# Side-chain replacements in a minibinder against an EthD domain-containing protein

The surface covered by the binder is a largely helical patch, with adjoining loops, on an EthD domain-containing protein from Eurotiales. It mixes nonpolar side chains, including several prolines, with charged and polar ones. The binder is an 87-residue miniprotein in which a loop joins two helices. All structures here are computed rather than measured, so every effect on binding is a prediction.

Target sequence: MADKPVKFAITHYRLPKHSHEDFIKWIVEVHIPKAIPVFRKYGVIDYTLFVTPPALSDFMNQRVQGSRPTWDVADYDCVIEYIFPSIDVIDKIMPDPEWLEACADQFDWVDVPKALVSLGYATTYFQKGEAVVLPK

Starting binder sequence: SEAKRREAEALKRALARFTRRFFDHMGQNARRFEEAMRKRARGDPPHPNDLFATMTPAQFAAYQGKMLAWYLFVVGIPLARLRELLQ

Predicted structure:
């Protein structure tokens, strides 16, 4: 089967000593700049930080209690989402010394054992108010 | 070759630094768990974001075991590469 882009998503929880704001600031200002050269080296297609601030989670909790009581609102601080050109890229990045250095800071910030990983395919069908990638 | 030697040396240094920071973190977790246990014994309120505040010793051991399993998985790939480079 020909390789096709895959989406890798991983939930992130902060270590208790940090505020949500400081945790996101560290990701954006410290971690991501170290990671970008590695992304270019291995042809990472997209990197997206999906931030879930406590205020928005609280807002959603109030609404789901009234309308969808069986729904749980996620309690992670963010989800990091990658689009890789193929599944092989995951194993190529892992031994890269620059990647190991970029990841070493995570022990001061991230509750690694709480992470949930998803690997799959993402297709955009509606973007900027228009349908896309639809059969004709 | 010289390129393989340079790669092997860079990988050794990166692995050593990563491993040191990981095990420092494991030790820090143990100290934090012990403090959480002492707070419980005194009846002190836990810190609001204390990850270990409600863990039993068995739950803490499982948490540290998951950390170690994760570490072994993560370093396994670069260690295999290093072995390959040194043949």
């Amino acid at each position: 089967m020909a390789d096709k882009p895959v989406k890798f998503a991983i939930t992130h929880y902060r270590l208790p000593k940090h505020s949500h704001e400081d945790f996101i600031k560290w990701i954006v200002e410290v971690h991501i700049p170290k990671a970008i050269p590695v992304f270019r080296k291995y042809g990472v297609i997209d990197y997206t930080l999906f931030v879930t601030p406590p205020a928005l989670s609280d807002f959603m909790n109030q609404r789901v209690q009234g309308s969808r009581p069986t729904w749980d609102v996620a309690d992670y601080d963010c989800v990091i989402e990658y689009i890789f050109p193929s599944i092989d890229v995951i194993d190529k990045i892992m031994p890269d010394p620059e990647w190991l250095e970029a990841c070493a800071d995570q022990f001061d910030w991230v509750d690694v054992p709480k992470a949930l990983v998803s690997l799959g395919y993402a297709t955009t069908y509606f973007q900027k108010g228009e349908a896309v990638v639809l059969p004709k | 070759s010289e390129a393989k030697r340079r790669e092997a040396e860079a990988l050794k240094r990166a692995l050593a630094r990563f491993t040191r920071r990981f095990f420092d973190h494991m030790g820090q977790n143990a100290r934090r768990f012990e403090e959480a246990m002492r707070k419980r014994a005194r009846g002190d309120p836990p810190h609001p974001n204390d990850l270990f505040a409600t863990m039993t010793p068995a739950q803490f051991a499982a948490y540290q075991g998951k950390m170690l399993a994760w570490y072994l998985f993560v370093v396994g790939i670069p260690l295999a590469r290093l072995r390959e480079l040194l043949q």

Each variant is built from, and ranked against, the baseline, meaning the best design up to that point. Replacements are always in the binder.

1. Phe18Met + Pro78Phe is a predicted regression from the starting baseline. The variant removes an aromatic ring from helix 1 and adds one to helix 2. Neither it nor the start can be placed on the target with confidence, so contacts cannot explain the decline.

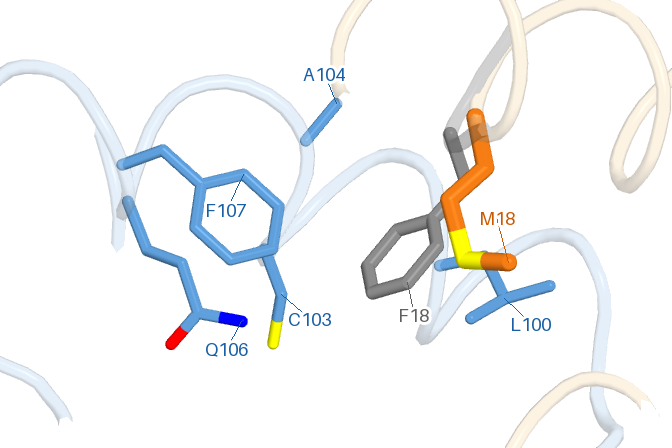
Phe18Met, with the old side chain in gray, the new one in orange, and target Leu100, Ala104, Phe107 and their neighbours in blue. Dashes in these pictures mark polar contacts in a single prediction; the discussion ignores those that don't recur across predictions.

2. Once Phe18Ala + Arg21Val + Trp70Leu is in the sequence, affinity is expected to be lower. All three side chains shrink, and the binder gives up two aromatic groups and a positive charge. Its position remains uncertain, and the loss cannot be assigned to any one replacement.

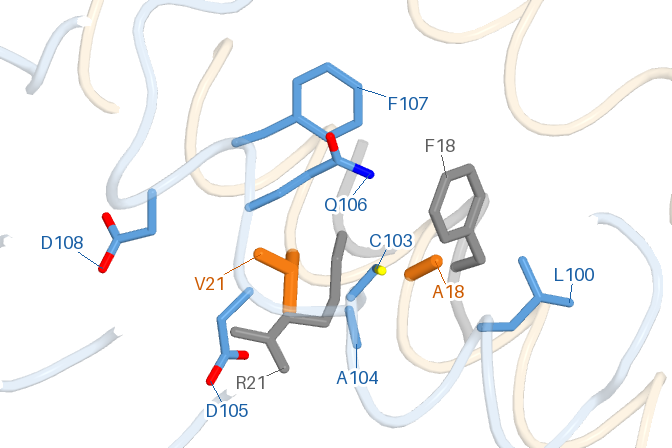
Arg21Val and Phe18Ala, with target residues including Leu100, Ala104, Asp105, Phe107 and Asp108.

3. Under Trp70Leu alone, predicted affinity for the target goes down. This isolates a helix 2 position, where leucine serves less well than tryptophan in the starting sequence. A large or aromatic side chain may be preferred there, although no dependable binding geometry is available to show why.

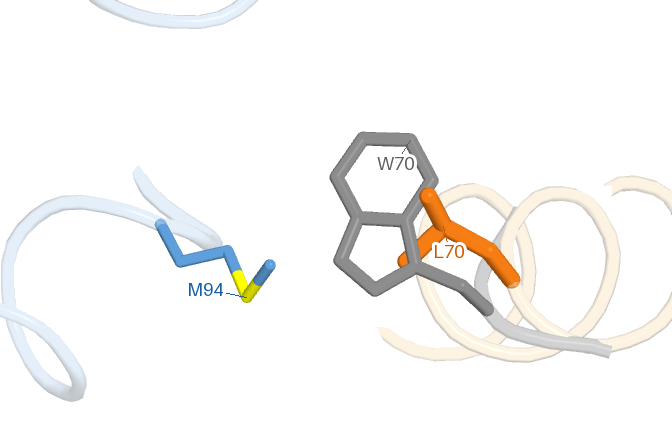
Trp70Leu and target Met94, with the old binder superimposed on the new pose.

4. For Ala14Asn + Phe18Met + Asp50Lys, the computed binding outlook is negative. Helix 1 gains a polar amide and again loses the Phe18 ring, while a charge in the binder loop is reversed. No reliable contacts emerge. Every variant lacking Phe18 so far ranks lower, but each carries other changes too.

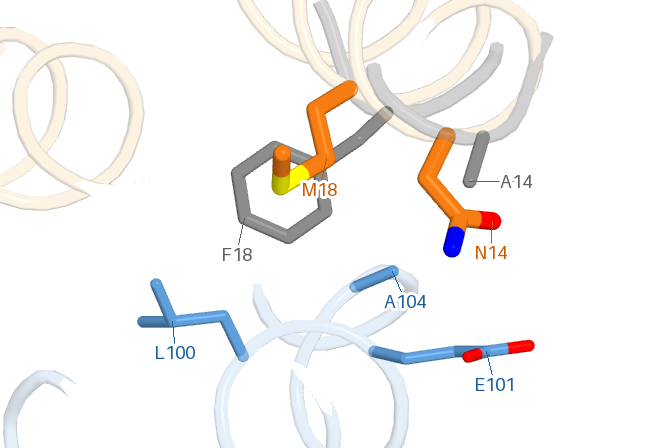
Phe18Met and Ala14Asn with target Leu100, Glu101 and Ala104, the old binder overlaid on the new pose.

5. Modelling of Leu15Tyr + Arg21Val + Pro78Arg indicates impaired binding. Helix 1 takes on a bulky ring and loses a positive charge, while helix 2 gains one. The placement is still too uncertain to interpret, and the starting design remains the baseline.

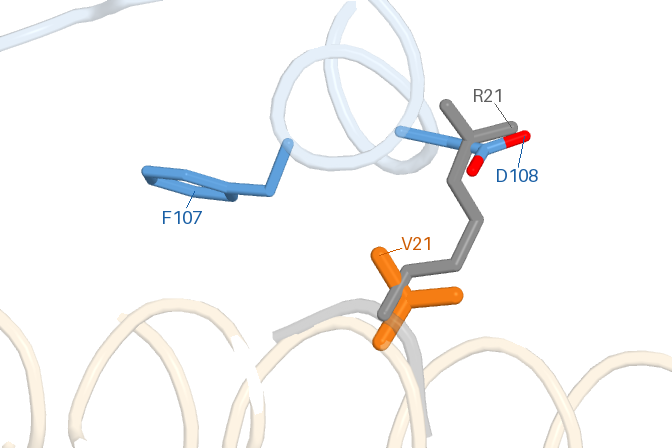
Arg21Val with target Phe107 and Asp108, the old binder superimposed on the new pose.

6. With His47Asp, predicted binding improves greatly. The binder now adopts a well-defined position, yet Asp47, in its loop, makes no persistent contact with the target. The benefit belongs to this replacement but appears to be indirect. Aspartate often stabilizes turns by accepting backbone hydrogen bonds, so it may help organize the loop. This variant becomes the baseline.

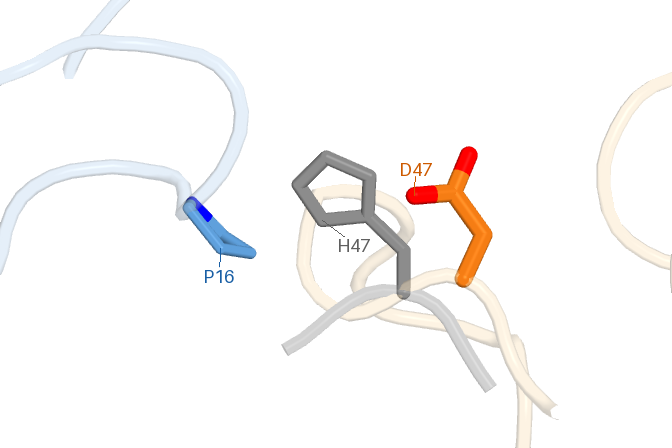
His47Asp, shown with target Pro16.

7. Arg21Lys + Asn49His + Ala58Glu represents little predicted change from the baseline. In helix 1, Lys21 lies against target Ala104 and Phe107 as arginine does. In the loop, His49 keeps the main-chain hydrogen bond with target Lys17 and adds a hydrogen bond to the backbone of target Pro16. Position 58, in helix 2, has no lasting target contact in either form. The added bond brings no evident net benefit, and the variant is not adopted.

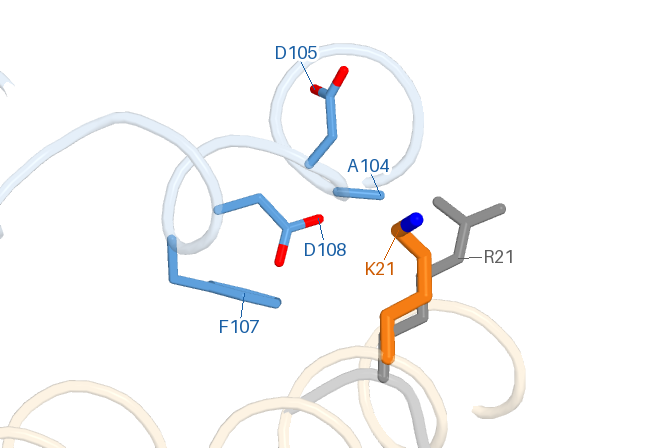
Arg21Lys, shown with target Ala104, Asp105, Phe107 and Asp108.

8. Once Asn49Phe + Leu51Gly is introduced, computed affinity is far lower. Position 49 loses its main-chain hydrogen bond with target Lys17, and Gly51 only grazes target Pro16, against which leucine packs. The binder loop probably loses its hold on the target loop, with glycine perhaps adding flexibility. Binder Tyr63 gains a hydrogen bond to target Asp111, and binder Arg32 is no longer near the like charge of target Lys17, but these shifts do not compensate.

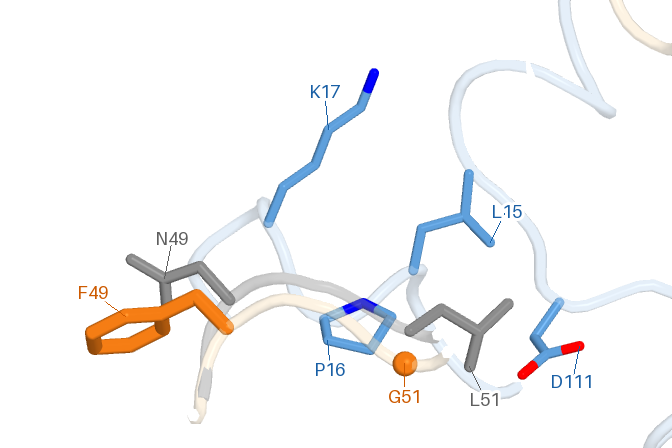
Leu51Gly and Asn49Phe, with target Leu15, Pro16, Lys17 and Asp111.

9. Under Arg21Lys + Trp70Tyr + Pro78Ala, modelled affinity goes up. Lys21 stays against target Ala104 and trades contact with Phe107 for a salt bridge to Asp105. Tyr70 preserves tryptophan's packing on target Phe107 and Val112, and also rests against and hydrogen-bonds to Gln106. Ala78 merely brushes target Pro95, whereas proline meets Met94, Pro95 and Leu100. Elsewhere, binder Met67 gains packing on target Phe107, and binder Leu15 loses it on target Leu100. The new polar contacts plausibly outweigh the lost packing, though no replacement is isolated. All three enter the baseline.

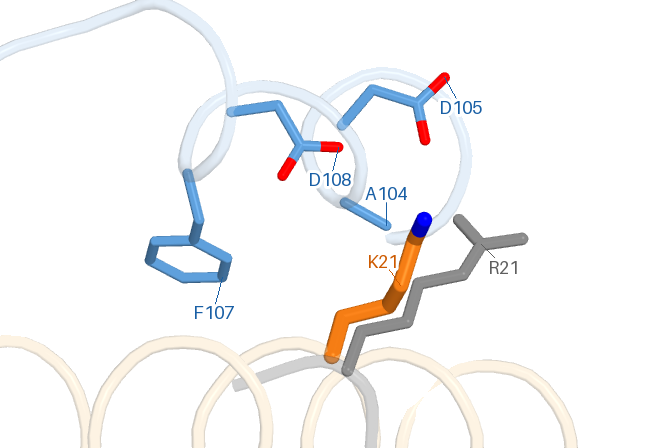
Arg21Lys in close-up with target Ala104, Asp105, Phe107 and Asp108.

10. For Asn49His + Lys66Ala + Ile77Val, the predicted binding outlook is roughly neutral. Asn49 rests against target Lys17 in this baseline, whereas His49 hydrogen-bonds to the backbone of Pro16 and Lys17, again without net gain. In helix 2, Ala66 still meets target Pro113, and Val77 still meets target Met94 and Pro95. Shorter side chains thus appear able to maintain these contacts. The baseline is unchanged.

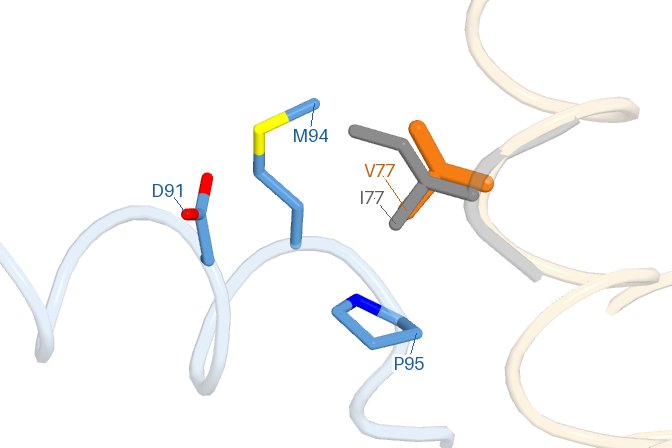
Ile77Val, shown with target Asp91, Met94 and Pro95.

11. Modelling of Tyr63Phe + Met67Leu points to impaired binding. Both positions lie in helix 2. Phe63 remains against target Pro113 but, lacking the hydroxyl, loses the hydrogen bond to target Asp111. Leu67 covers target Phe107, Val112 and Pro113 as methionine does. The missing hydrogen bond is therefore the likelier cause, and the pair is not kept.

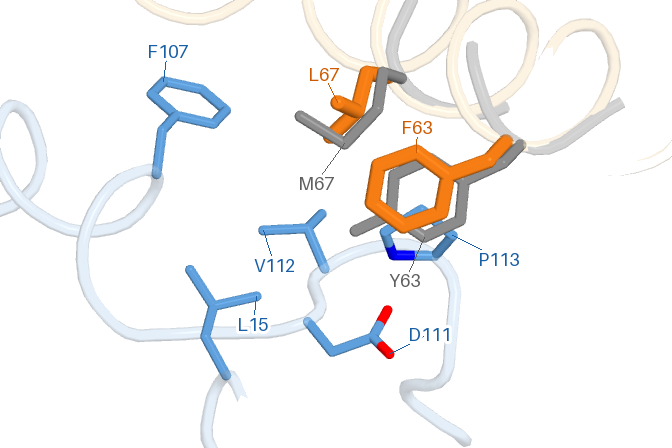
Met67Leu and Tyr63Phe, with target Leu15, Phe107, Asp111, Val112 and Pro113.

12. With Leu51Gly + Lys66Ser + Ile77Met, predicted binding weakens. Gly51 gives up the packing on target Pro16, and Ser66 scarcely reaches target Pro113, on which lysine rests. Met77 keeps target Met94 and Pro95 and extends to Asp91. Binder Leu11 also gains packing on target Pro97, and binder Arg32 parts from target Lys17. The nonpolar contact lost at positions 51 and 66 may matter more than these gains.

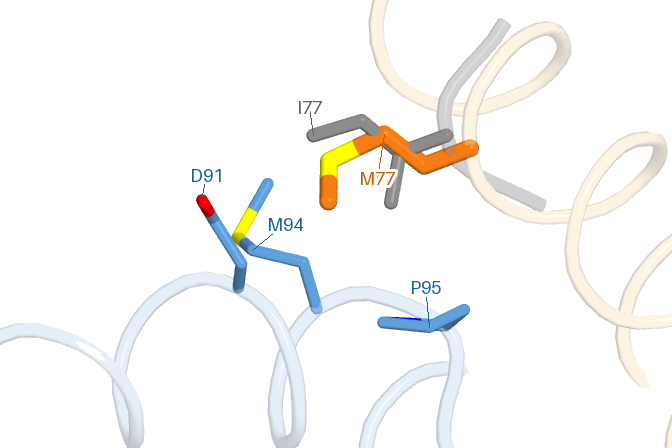
Ile77Met, shown with target Asp91, Met94 and Pro95.

13. Leu11His + Leu51Gly is a large predicted regression from the baseline. His11, in helix 1, packs against target Pro97, where leucine only skims Pro95, Pro97 and Leu100. Gly51 retains little contact with target Pro16, and binder Arg32 again lies clear of target Lys17. Every variant containing Leu51Gly ranks lower, which implicates that replacement without isolating it. The contacts do not explain why this decline exceeds the previous one.

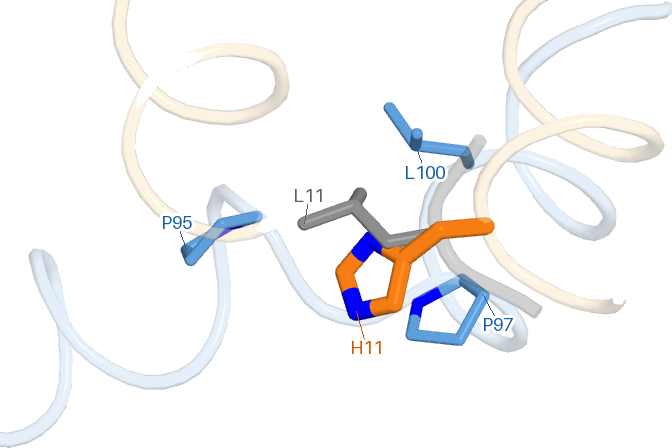
Leu11His, shown with target Pro95, Pro97 and Leu100.

14. Once Leu15Asp + Phe22Ile is in helix 1, affinity is expected to be lower. Position 15 has only glancing contact with target Leu100 before and after, and Ile22 meets target Phe107 as phenylalanine does. Between them, however, binder Phe18 loses its packing on target Ala104. A charge near nonpolar surface, or a smaller, β-branched side chain, may disturb how the helix sits. The baseline stands.

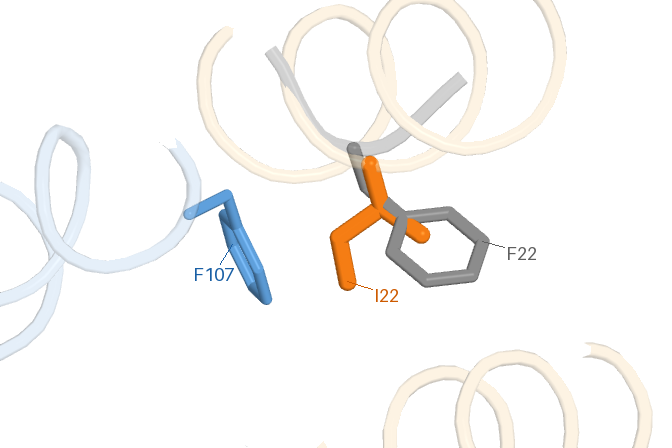
Phe22Ile, shown with target Phe107.

15. Under Arg32Glu + Met67Leu, computed affinity rises. Arg32, in helix 1, holds a positive charge close to target Lys17. Glu32 removes that pairing while making only marginal contact itself. Leu67 keeps target Val112 and Pro113 but loses Phe107, and binder Lys21 gains packing on target Asp105. Because Met67Leu also occurs in the lower-ranked variant 11, relief of charge repulsion is the more plausible explanation, though it is not tested alone. Both replacements are carried forward.

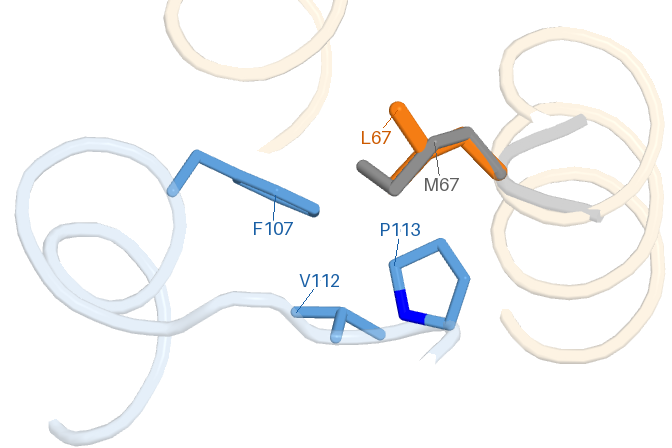
Met67Leu, shown with target Phe107, Val112 and Pro113.

16. For Phe18Ser + Phe22Pro, the predicted binding outlook is strongly negative. In the baseline, Phe18 lies against target Leu100, Ala104 and Phe107, and Phe22 also meets Phe107. The variant can no longer be placed reliably on the target. Losing both rings probably strips away central hydrophobic packing, and proline may also distort helix 1. Neither replacement is retained.

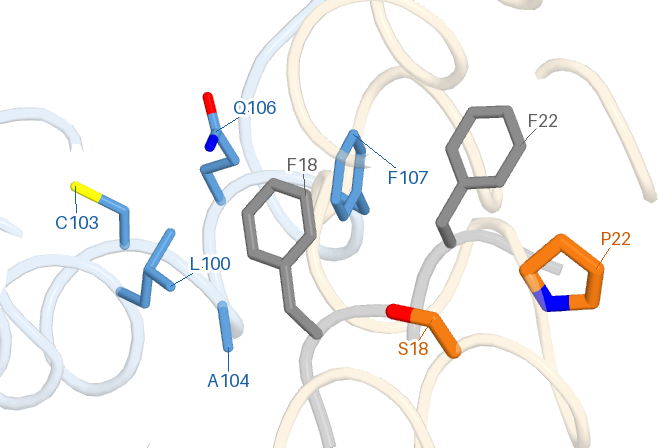
Phe18Ser and Phe22Pro with target residues including Leu100, Ala104 and Phe107, the variant overlaid on the earlier design's pose.

The best design overall is variant 15, which has a confidently modelled interface and ranks far above the start in predicted binding. It carries Arg21Lys + Arg32Glu + His47Asp + Met67Leu + Trp70Tyr + Pro78Ala.

Final binder sequence: SEAKRREAEALKRALARFTRKFFDHMGQNAREFEEAMRKRARGDPPDPNDLFATMTPAQFAAYQGKLLAYYLFVVGIALARLRELLQ

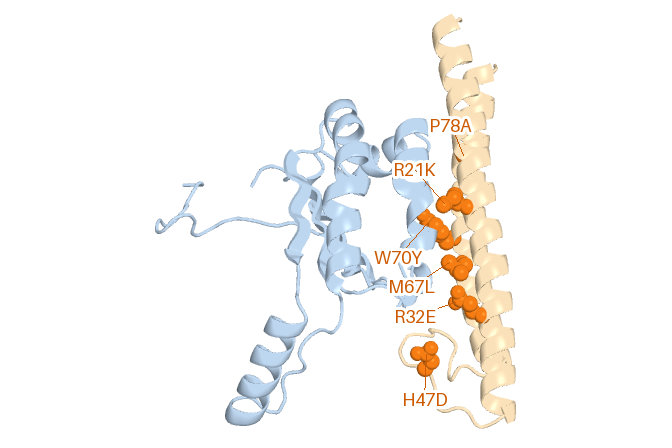
The whole final complex, with the target in pale blue, the binder in pale orange and side chains that differ from the start as orange spheres.

The predictions favor a binder that surrounds target Phe107 with aromatic side chains and pairs the nearby acids with basic ones. In helix 1, Phe18, Phe22 and His25 pack against that ring, with His25 also bonding to its backbone. The small Ala10 and Ala14 lie against target Pro97. Binder Arg17 forms salt bridges with target Glu101 and Asp105, and binder Lys21 with target Asp105 and Asp108.

In helix 2, the favored design uses tyrosines that both pack and hydrogen-bond, Tyr63 with target Asp111 and Tyr70 with target Gln106. It places nonpolar side chains at position 67, against target Val112 and Pro113, and at positions 73 and 77, against target Met94. In the loop, the predictions favor aspartate at position 47, despite its lack of steady target contact, and leucine at position 51, against target Pro16.

Mostly on the evidence of combined replacements, they disfavor glycine at binder position 51, loss of the rings at 18 and 22, loss of the hydroxyl at 63, leucine at 70, and a positive charge at 32 facing target Lys17.